Mutating a minibinder against RsbS

The target is bacterial RsbS, a negative regulator of sigma-B.

Target sequence: MEGVLHAGGTPIVTITGCVIVAIRDDLDDQSVMHLQDELVEEVARRGARGVIIDISALEIVDTFAGRMIGSMAQMARMMNARTILVGMRPAVAMTLVELGMTLVGVETALNADKAMNLIVNDLPPVALAQ

Starting minibinder: MEEELKEILRVIKRRIEELGKPDMGEFLKFASKVLDDDDLTVENVKKLAEIVKELIEIALNKEEPDEEEIGVLISSLIALNIMIQWMEENQ

Predicted structure:
């Protein structure tokens, strides 16, 4: 079942068993809390197998953004849903390393299409065993 | 994009070097060789990622785990995995 839901002006898109949310850099504390609540409800309502967090709009990542992503991943994991981060820019990857920022329980993919493919087809994370 | 990938590896190398841990030598030597020889290939980045995975396991099993060490290693692995994905998409 597909749909679009707005959580404080942030669309939460559900398609093919995946819940997709795009993170913007203009979210305040109240908007983040609302987003997290709506995300949890949507994952539960849909029986979603995965959450896709699109950060392509983030030019800068900080500890606030990292904690927000980690919290969403933790909530999804409690509902047996995978969390895949997409759209990471090279500058953001560098900042993660600079800050030593861990994203516990978060996988990565280049974009939402690739992330959906991993979730829908129950494929393992991008393997490093080749 | 290639220059950005090299810069990511340079940041990873620097941050791991700054930890000052004796078990980082294998990573630092290989990362330096890859950069010095301009040999940034999918295979070499995968090898670097495997070394970091081993370092994470070691770090987590230390008697007193170092939070900074663990954070730098895990974030480095994330960055290396994304580099692999970018490289495979372009080849």
């Amino acid at each position: 079942m597909e749909g679009v839901l707005h959580a404080g002006g942030t669309p939460i898109v559900t398609i093919t068993g995946c819940v997709i949310v795009a993170i913007r850099d203009d979210l305040d504390d109240q908007s983040v809390m609302h987003l997290q609540d709506e995300l949890v409800e949507e994952v539960a309502r849909r029986g979603a197998r995965g959450v896709i967090i699109d950060i392509s709009a983030l030019e800068i990542v900080d500890t606030f953004a990292g904690r927000m992503i980690g919290s969403m991943a933790q909530m999804a994991r409690m509902m047996n849903a995978r969390t895949i981060l997409v759209g990471m820019r090279p500058a953001v990857a560098m900042t993660l390393v600079e800050l030593g920022m861990t994203l516990v329980g978060v996988e990565t993919a280049l974009n939402a299409d690739k992330a959906m493919n991993l979730i829908v087809n129950d494929l393992p994370p991008v393997a490093l065993a080749q | 994009m290639e220059e950005e990938l090299k810069e990511i590896l340079r940041v990873i190398k620097r941050r791991i070097e700054e930890l000052g841990k004796p078990d980082m030598g294998e990573f630092l030597k290989f990362a330096s060789k890859v950069l010095d020889d301009d040999d940034l290939t999918v295979e070499n980045v995968k090898k670097l990622a495997e070394i970091v995975k081993e370092l994470i396991e070691i770090a987590l099993n230390k008697e007193e785990p170092d939070e900074e060490e663990i954070g730098v290693l895990i974030s480095s692995l994330i960055a290396l995995n994304i580099m692999i994905q970018w490289m495979e998409e372009n080849q």

Every structure and every effect on binding described here is a computed prediction, not a measurement.

Problem: With the starting design as the template, what does E4N+R14P do in the binder's first helix?

Solution: The variant is a poorer predicted binder. Glu4 rests against target Pro90, which the shorter Asn hardly reaches, and Pro14 gives up Arg14's salt bridge to target Glu98. Proline also lacks the backbone NH that a helix needs, so it may disturb its neighbors.

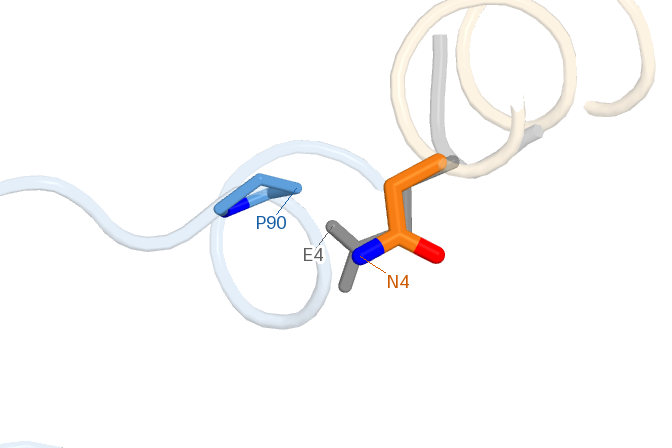
E4N beside target Pro90, with the old side chain in gray, the new one in orange and target residues in blue. Here and below, any dashes link polar atoms that lie close in one sampled model; the description keeps to bonds found in a majority of the models.

Problem: How does E7W+Q85I, in helices 1 and 4, compare with the template?

Solution: It is a much poorer predicted binder. Trp7 meets target Met94 just as Glu7 does. Ile85 stays against the target's Thr108–Leu110 loop, but cannot make Gln85's hydrogen bonds to Thr108 and the loop backbone. Leaving those polar groups unpaired is a plausible cost, though Trp7 may contribute.

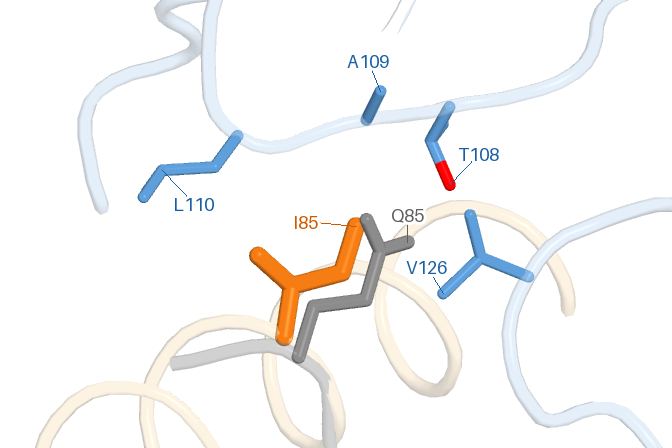
Q85I with target Thr108, Ala109, Leu110 and Val126.

Problem: What comes of E50W+W86T?

Solution: This gives a poorer predicted binder. Position 50, in helix 3, has no lasting contact with the target either way. In helix 4, the broad ring of Trp86 covers target Arg89, Pro90 and Leu110, whereas the small Thr only grazes Leu110. The lost coverage is the likelier cause.

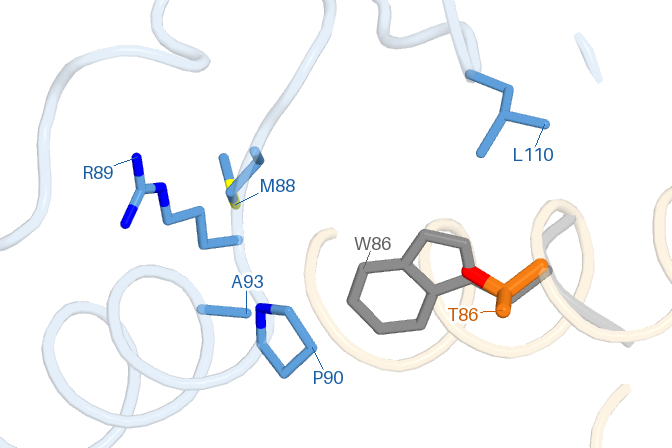
W86T with target Arg89, Pro90 and Leu110.

Problem: And V72Q+W86F, both in helix 4?

Solution: The result is a poorer predicted binder. Gln72 hydrogen-bonds to the backbone of target Val97, where Val72 merely brushes target Gly100. Phe86 keeps target Pro90 and Leu110 but loses Arg89. The smaller ring may fit less well, although the two effects cannot be separated.

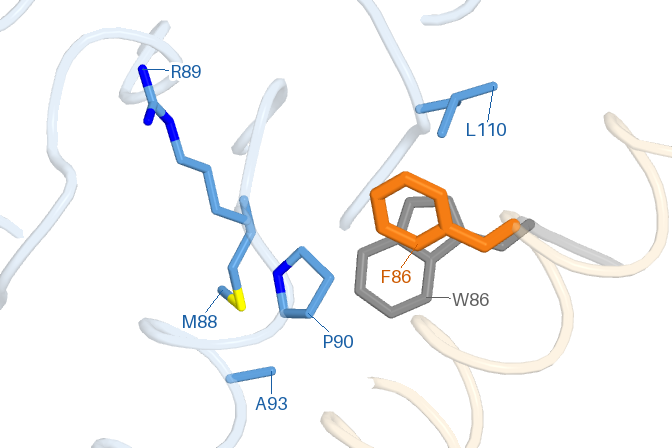
W86F with target Arg89, Pro90 and Leu110.

Problem: How does I12V+E50D+I84F fare?

Solution: It is about as good a predicted binder as the template, which stays. Val12 preserves Ile12's contact with target Val97, and Asp50 remains out of contact. Phe84 in helix 4 newly reaches target Leu128, but binder Trp86 slips off target Arg89 and Pro90, so gain and loss may cancel.

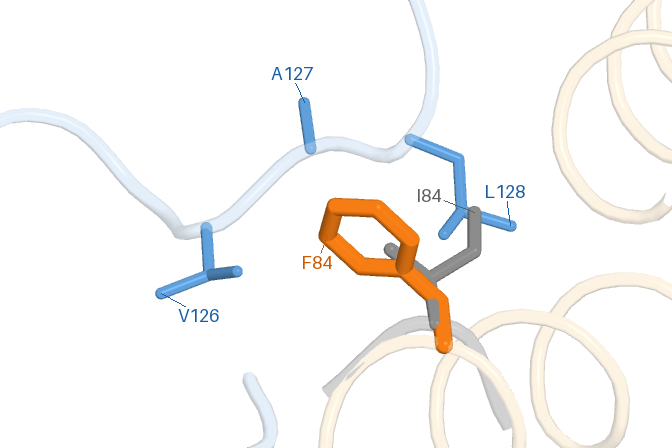
I84F with target Val126, Ala127 and Leu128.

Problem: What happens with V11E+A49L+S75I, spread over helices 1, 3 and 4?

Solution: The variant is a far poorer predicted binder, and the model cannot place it reliably. In the template, Val11 sits against target Met94, Val97 and Glu98, Ser75 fits beside target Leu96 and Gly100, and Ala49 is off the interface. A negative charge near Glu98 or crowding at position 75 could be responsible, but both are guesses.

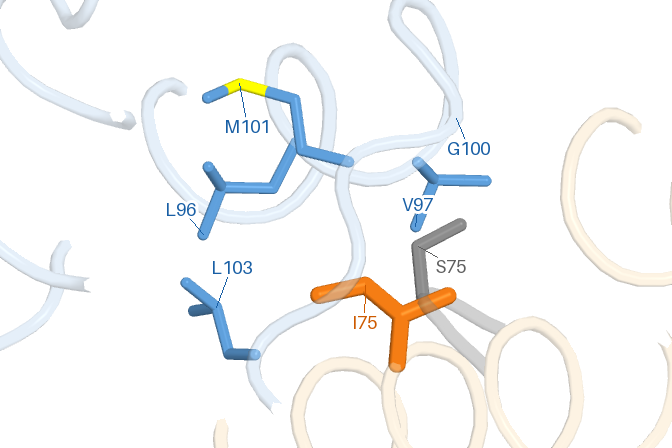
S75I with target Leu96, Val97 and Gly100.

Problem: What is the effect of S76G+E89I in helix 4?

Solution: The pair makes a poorer predicted binder. Ile89 keeps Glu89's contact with target Leu110 but cannot form its salt bridge to target Lys114, and binder Gln85 loses its hold on Leu110. Position 76 only skims target Val97 before and after, though a flexible glycine could weaken the helix.

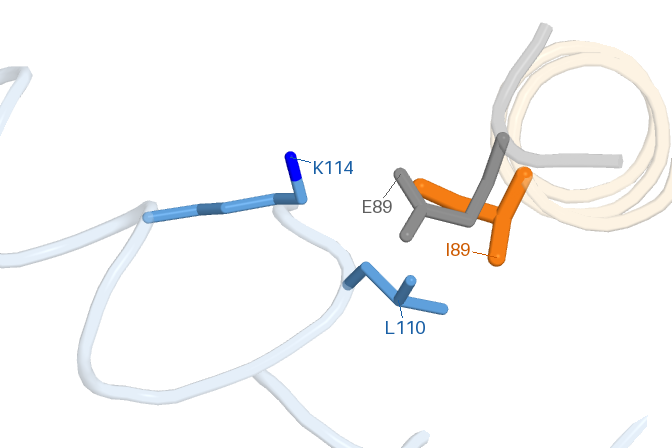
E89I with target Leu110 and Lys114.

Problem: Where does I78A+W86Y+E89Q leave the design?

Solution: It ends up a poorer predicted binder. Ala78 is too short to keep Ile78's hydrophobic contact with target Leu103, and neutral Gln89 drops the salt bridge to target Lys114. Tyr86 trades contact with target Arg89 for a hydrogen bond to the backbone of target Met88. Any of these helix 4 changes could share the blame.

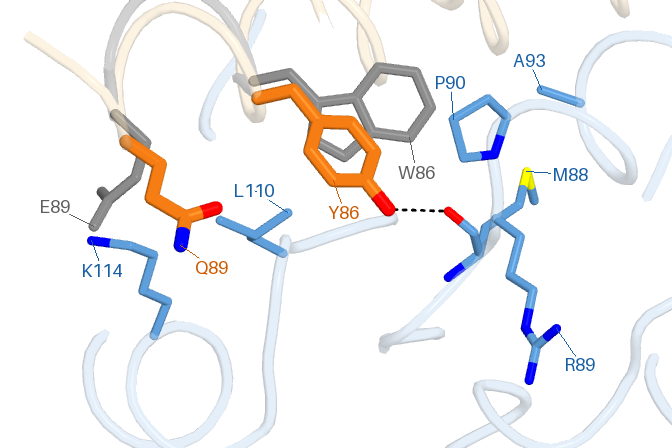
W86Y+E89Q with target Met88, Arg89, Pro90, Leu110 and Lys114.

Problem: What about E7W+G71Q+N81W?

Solution: This is a much poorer predicted binder, with no dependable bound position. In the template, Glu7 touches target Met94, Gly71 lies lightly against the target's Gly100–Thr102 loop, and Asn81 has no regular partner. Every replacement adds bulk, so crowding is possible, but there are no trustworthy contacts to confirm it.

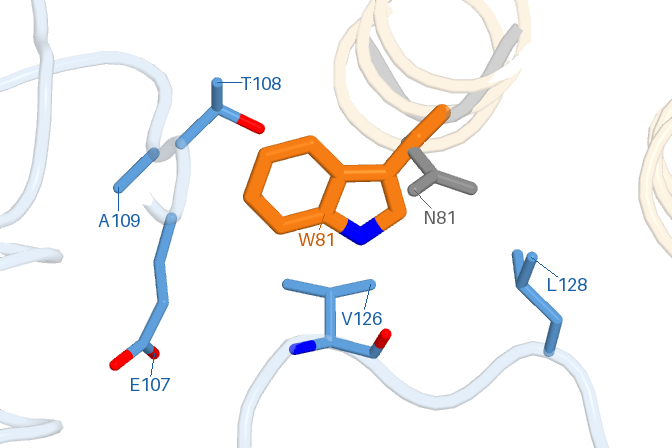
N81W, laid onto the template's pose, with target Glu107, Thr108, Ala109, Val126 and Leu128.

Problem: How does V11I+L77N compare?

Solution: It is a better predicted binder and becomes the template. Ile11 meets the same target residues as Val11 (Met94, Val97 and Glu98), and its extra carbon may fill this largely nonpolar patch more snugly. Binder Glu4 also gains target Met94, while binder Ile82 loses target Met88. Position 77 in helix 4 stays out of contact, but an indirect benefit from Asn cannot be excluded.

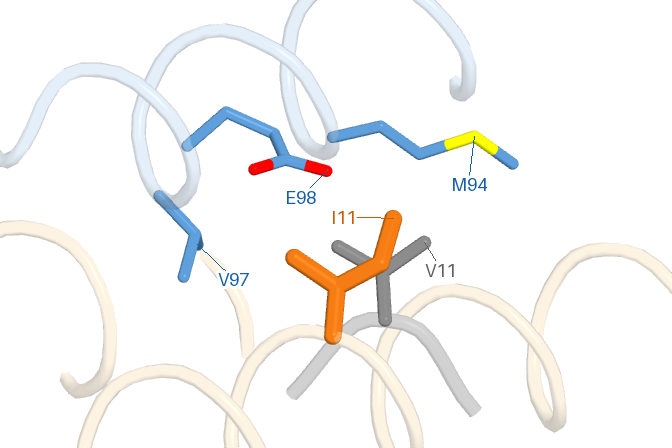
V11I with target Met94, Val97 and Glu98.

Problem: On this template, what does I70L+E89Q do?

Solution: It yields a poorer predicted binder. Leu70, like Ile70, only grazes target Thr102. Gln89 keeps target Leu110 but loses the salt bridge to Lys114, and binder Ile78 comes away from target Leu103. Removing the charge at position 89 again accompanies a decline, suggesting that Glu suits this spot.

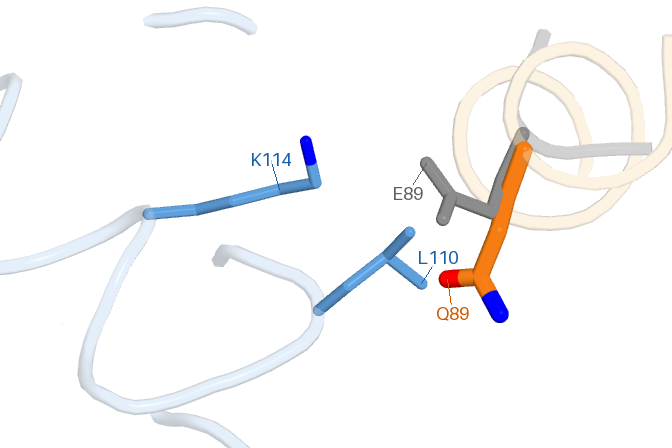
E89Q with target Leu110 and Lys114.

Problem: What follows from E4W+K46T?

Solution: A poorer predicted binder emerges. Glu4 spans target Pro90 and Met94, but Trp4 keeps only Pro90 despite its size, and binder Met1 loses that same proline. Thr46 in helix 3 gives up a faint contact with target Gln130. The rigid ring may sit awkwardly at the start of helix 1.

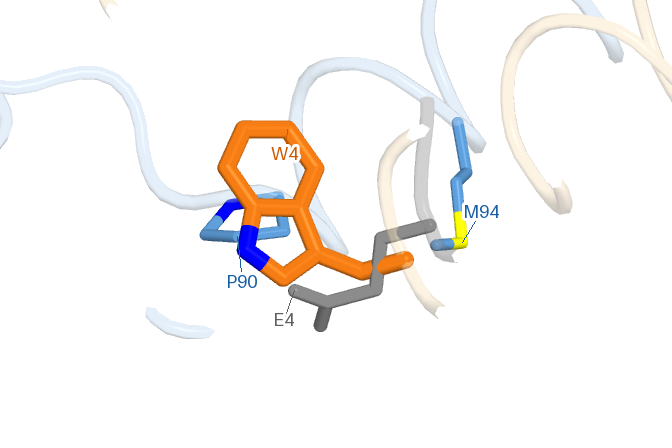
E4W with target Pro90 and Met94.

Problem: How does I11Y+I78V turn out?

Solution: The variant is a far poorer predicted binder. Tyr11 retains target Met94 and Glu98 but loses Val97. Val78 lets go of target Leu103 and only brushes Met88, Thr108 and Leu128. Both helices thus lose a hydrophobic contact, probably because one side chain is too bulky and the other too short.

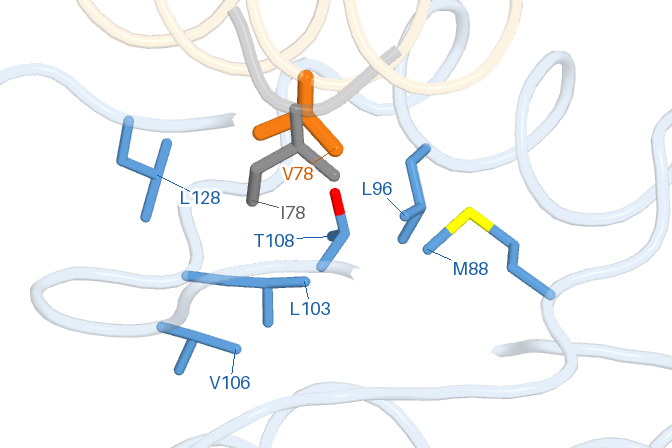
I78V with target Met88, Leu103, Thr108 and Leu128.

Problem: What does I12L+R14P+I70G change?

Solution: It makes a much poorer predicted binder, and one that sits differently on the target. Leu12 and the unchanged Ile11 both lose target Val97, Pro14 has no salt bridge to target Glu98, and Gly70 loses a light touch on target Thr102. A proline distorting helix 1 would fit this shift, though the other mutations may add to it.

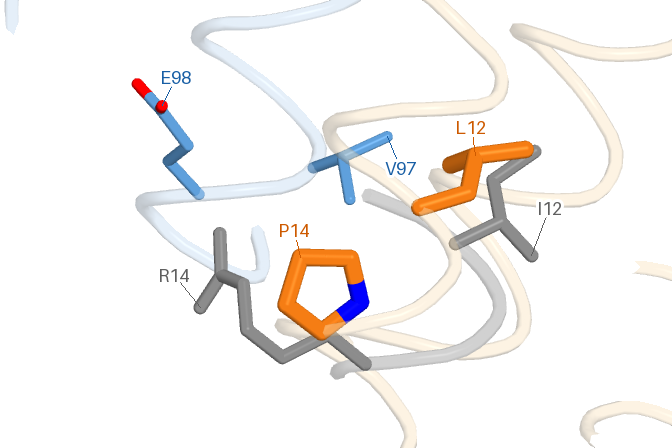
I12L+R14P with target Val97 and Glu98.

Problem: How does the template respond to R15Q+K46N?

Solution: The variant is a far poorer predicted binder. In helix 1, Arg15 hydrogen-bonds to the backbone of target Val97 and Glu98, at the end of a target helix where exposed carbonyls favor a positive charge. Gln15 still lies against both but bonds only to Glu98. Position 46 just swaps a faint contact with target Gln130 for one with Ala127, so losing Arg15 is the likelier cause.

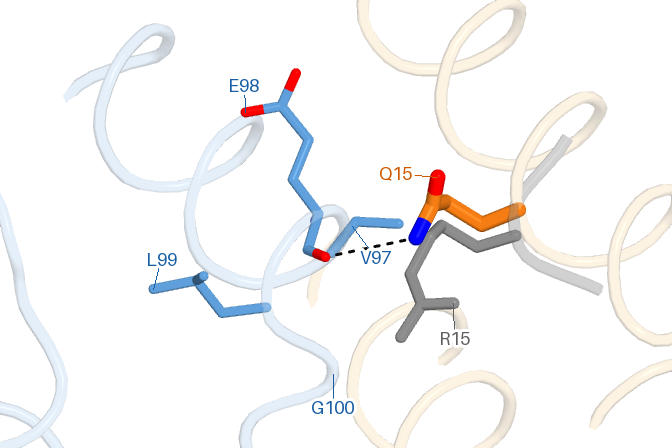
R15Q with target Val97, Glu98, Leu99 and Gly100.

Problem: What is the outcome of L19V+I82Q+Q85D?

Solution: The variant is neither a better nor a poorer predicted binder, so the template stays. Position 19 in helix 1 remains out of contact. In helix 4, Gln82 leans on target Met88, where Ile82 meets Thr108. Asp85 keeps a hydrogen bond to the target's Thr108 side chain but loses that residue's backbone and Val126. Staying polar may make position 85 tolerant, or Gln82 may offset a loss.

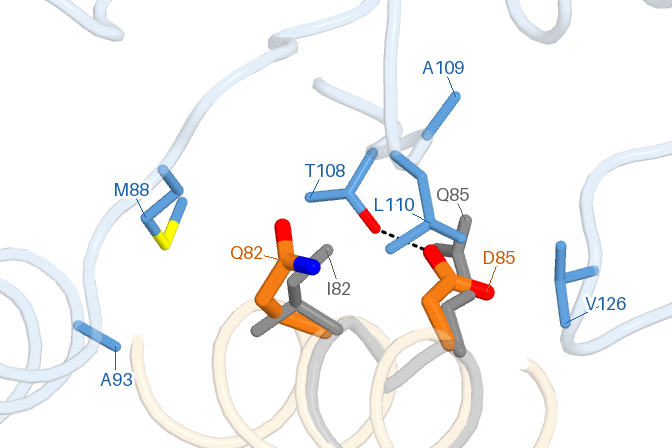
I82Q+Q85D with target Met88, Thr108, Leu110 and Val126.

Problem: And R14V+L60E+I82Q?

Solution: This is a better predicted binder and becomes the template. Gln82 again moves from target Thr108 to Met88, now with Gln85 intact, while Glu60 in helix 3 stays off the interface. Val14 gives up the salt bridge to target Glu98, so that pairing looks dispensable. Binder Trp86 also loses target Leu110, and binder Glu89 its bridge to target Lys114. The contacts do not readily explain the gain.

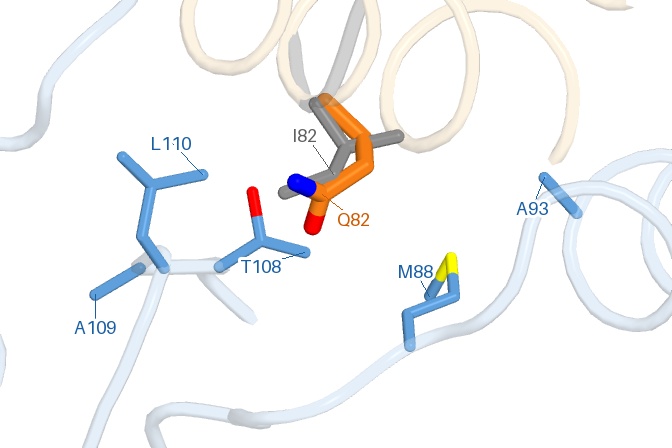
I82Q with target Met88, Ala93, Thr108, Ala109 and Leu110.

The best design overall carries V11I+R14V+L60E+L77N+I82Q. It is a much better predicted binder than the start, with a confidently modelled interface.

Final sequence: MEEELKEILRIIKVRIEELGKPDMGEFLKFASKVLDDDDLTVENVKKLAEIVKELIEIAENKEEPDEEEIGVLISSNIALNQMIQWMEENQ

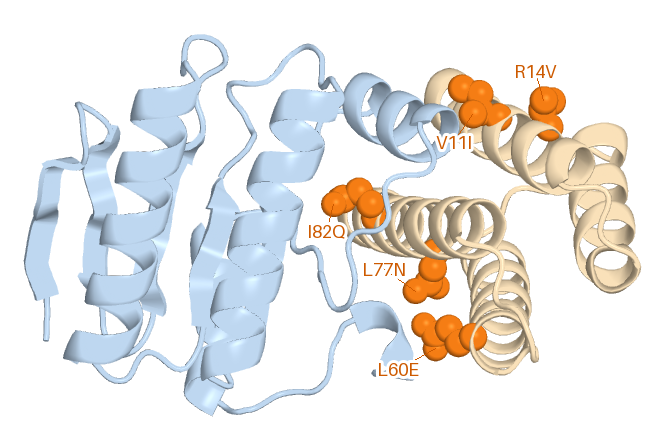
The final complex, with the target in pale blue, the binder in pale orange and the side chains that differ from the start as orange spheres.

So what does RsbS want from a binder? Since the mutations came in groups, the lessons for single positions are inferences. Along the target's Pro90–Glu98 helix, the predictions favor medium aliphatic side chains from binder helix 1: Ile at 8 and 11, and Ile or Val at 12. They also favor Glu at 4 and 7, and Arg15 to bond with the backbone at the end of that target helix.

On helix 4, they favor the small Ser75 near target Gly100, a full-length Ile78 against target Leu103, and a hydrogen-bonding side chain such as Gln85 at target Thr108. Gln82 suits the spot beside target Met88, and Trp86 covers target Arg89 and Pro90. Glu remains the preferred residue at 89, although its salt bridge is absent from the final model.

The predictions argue against proline in helix 1, large aromatics at 4, 7 or 11, a negative charge at 11, smaller side chains at 15, 78 or 86, and a purely hydrophobic residue at 85.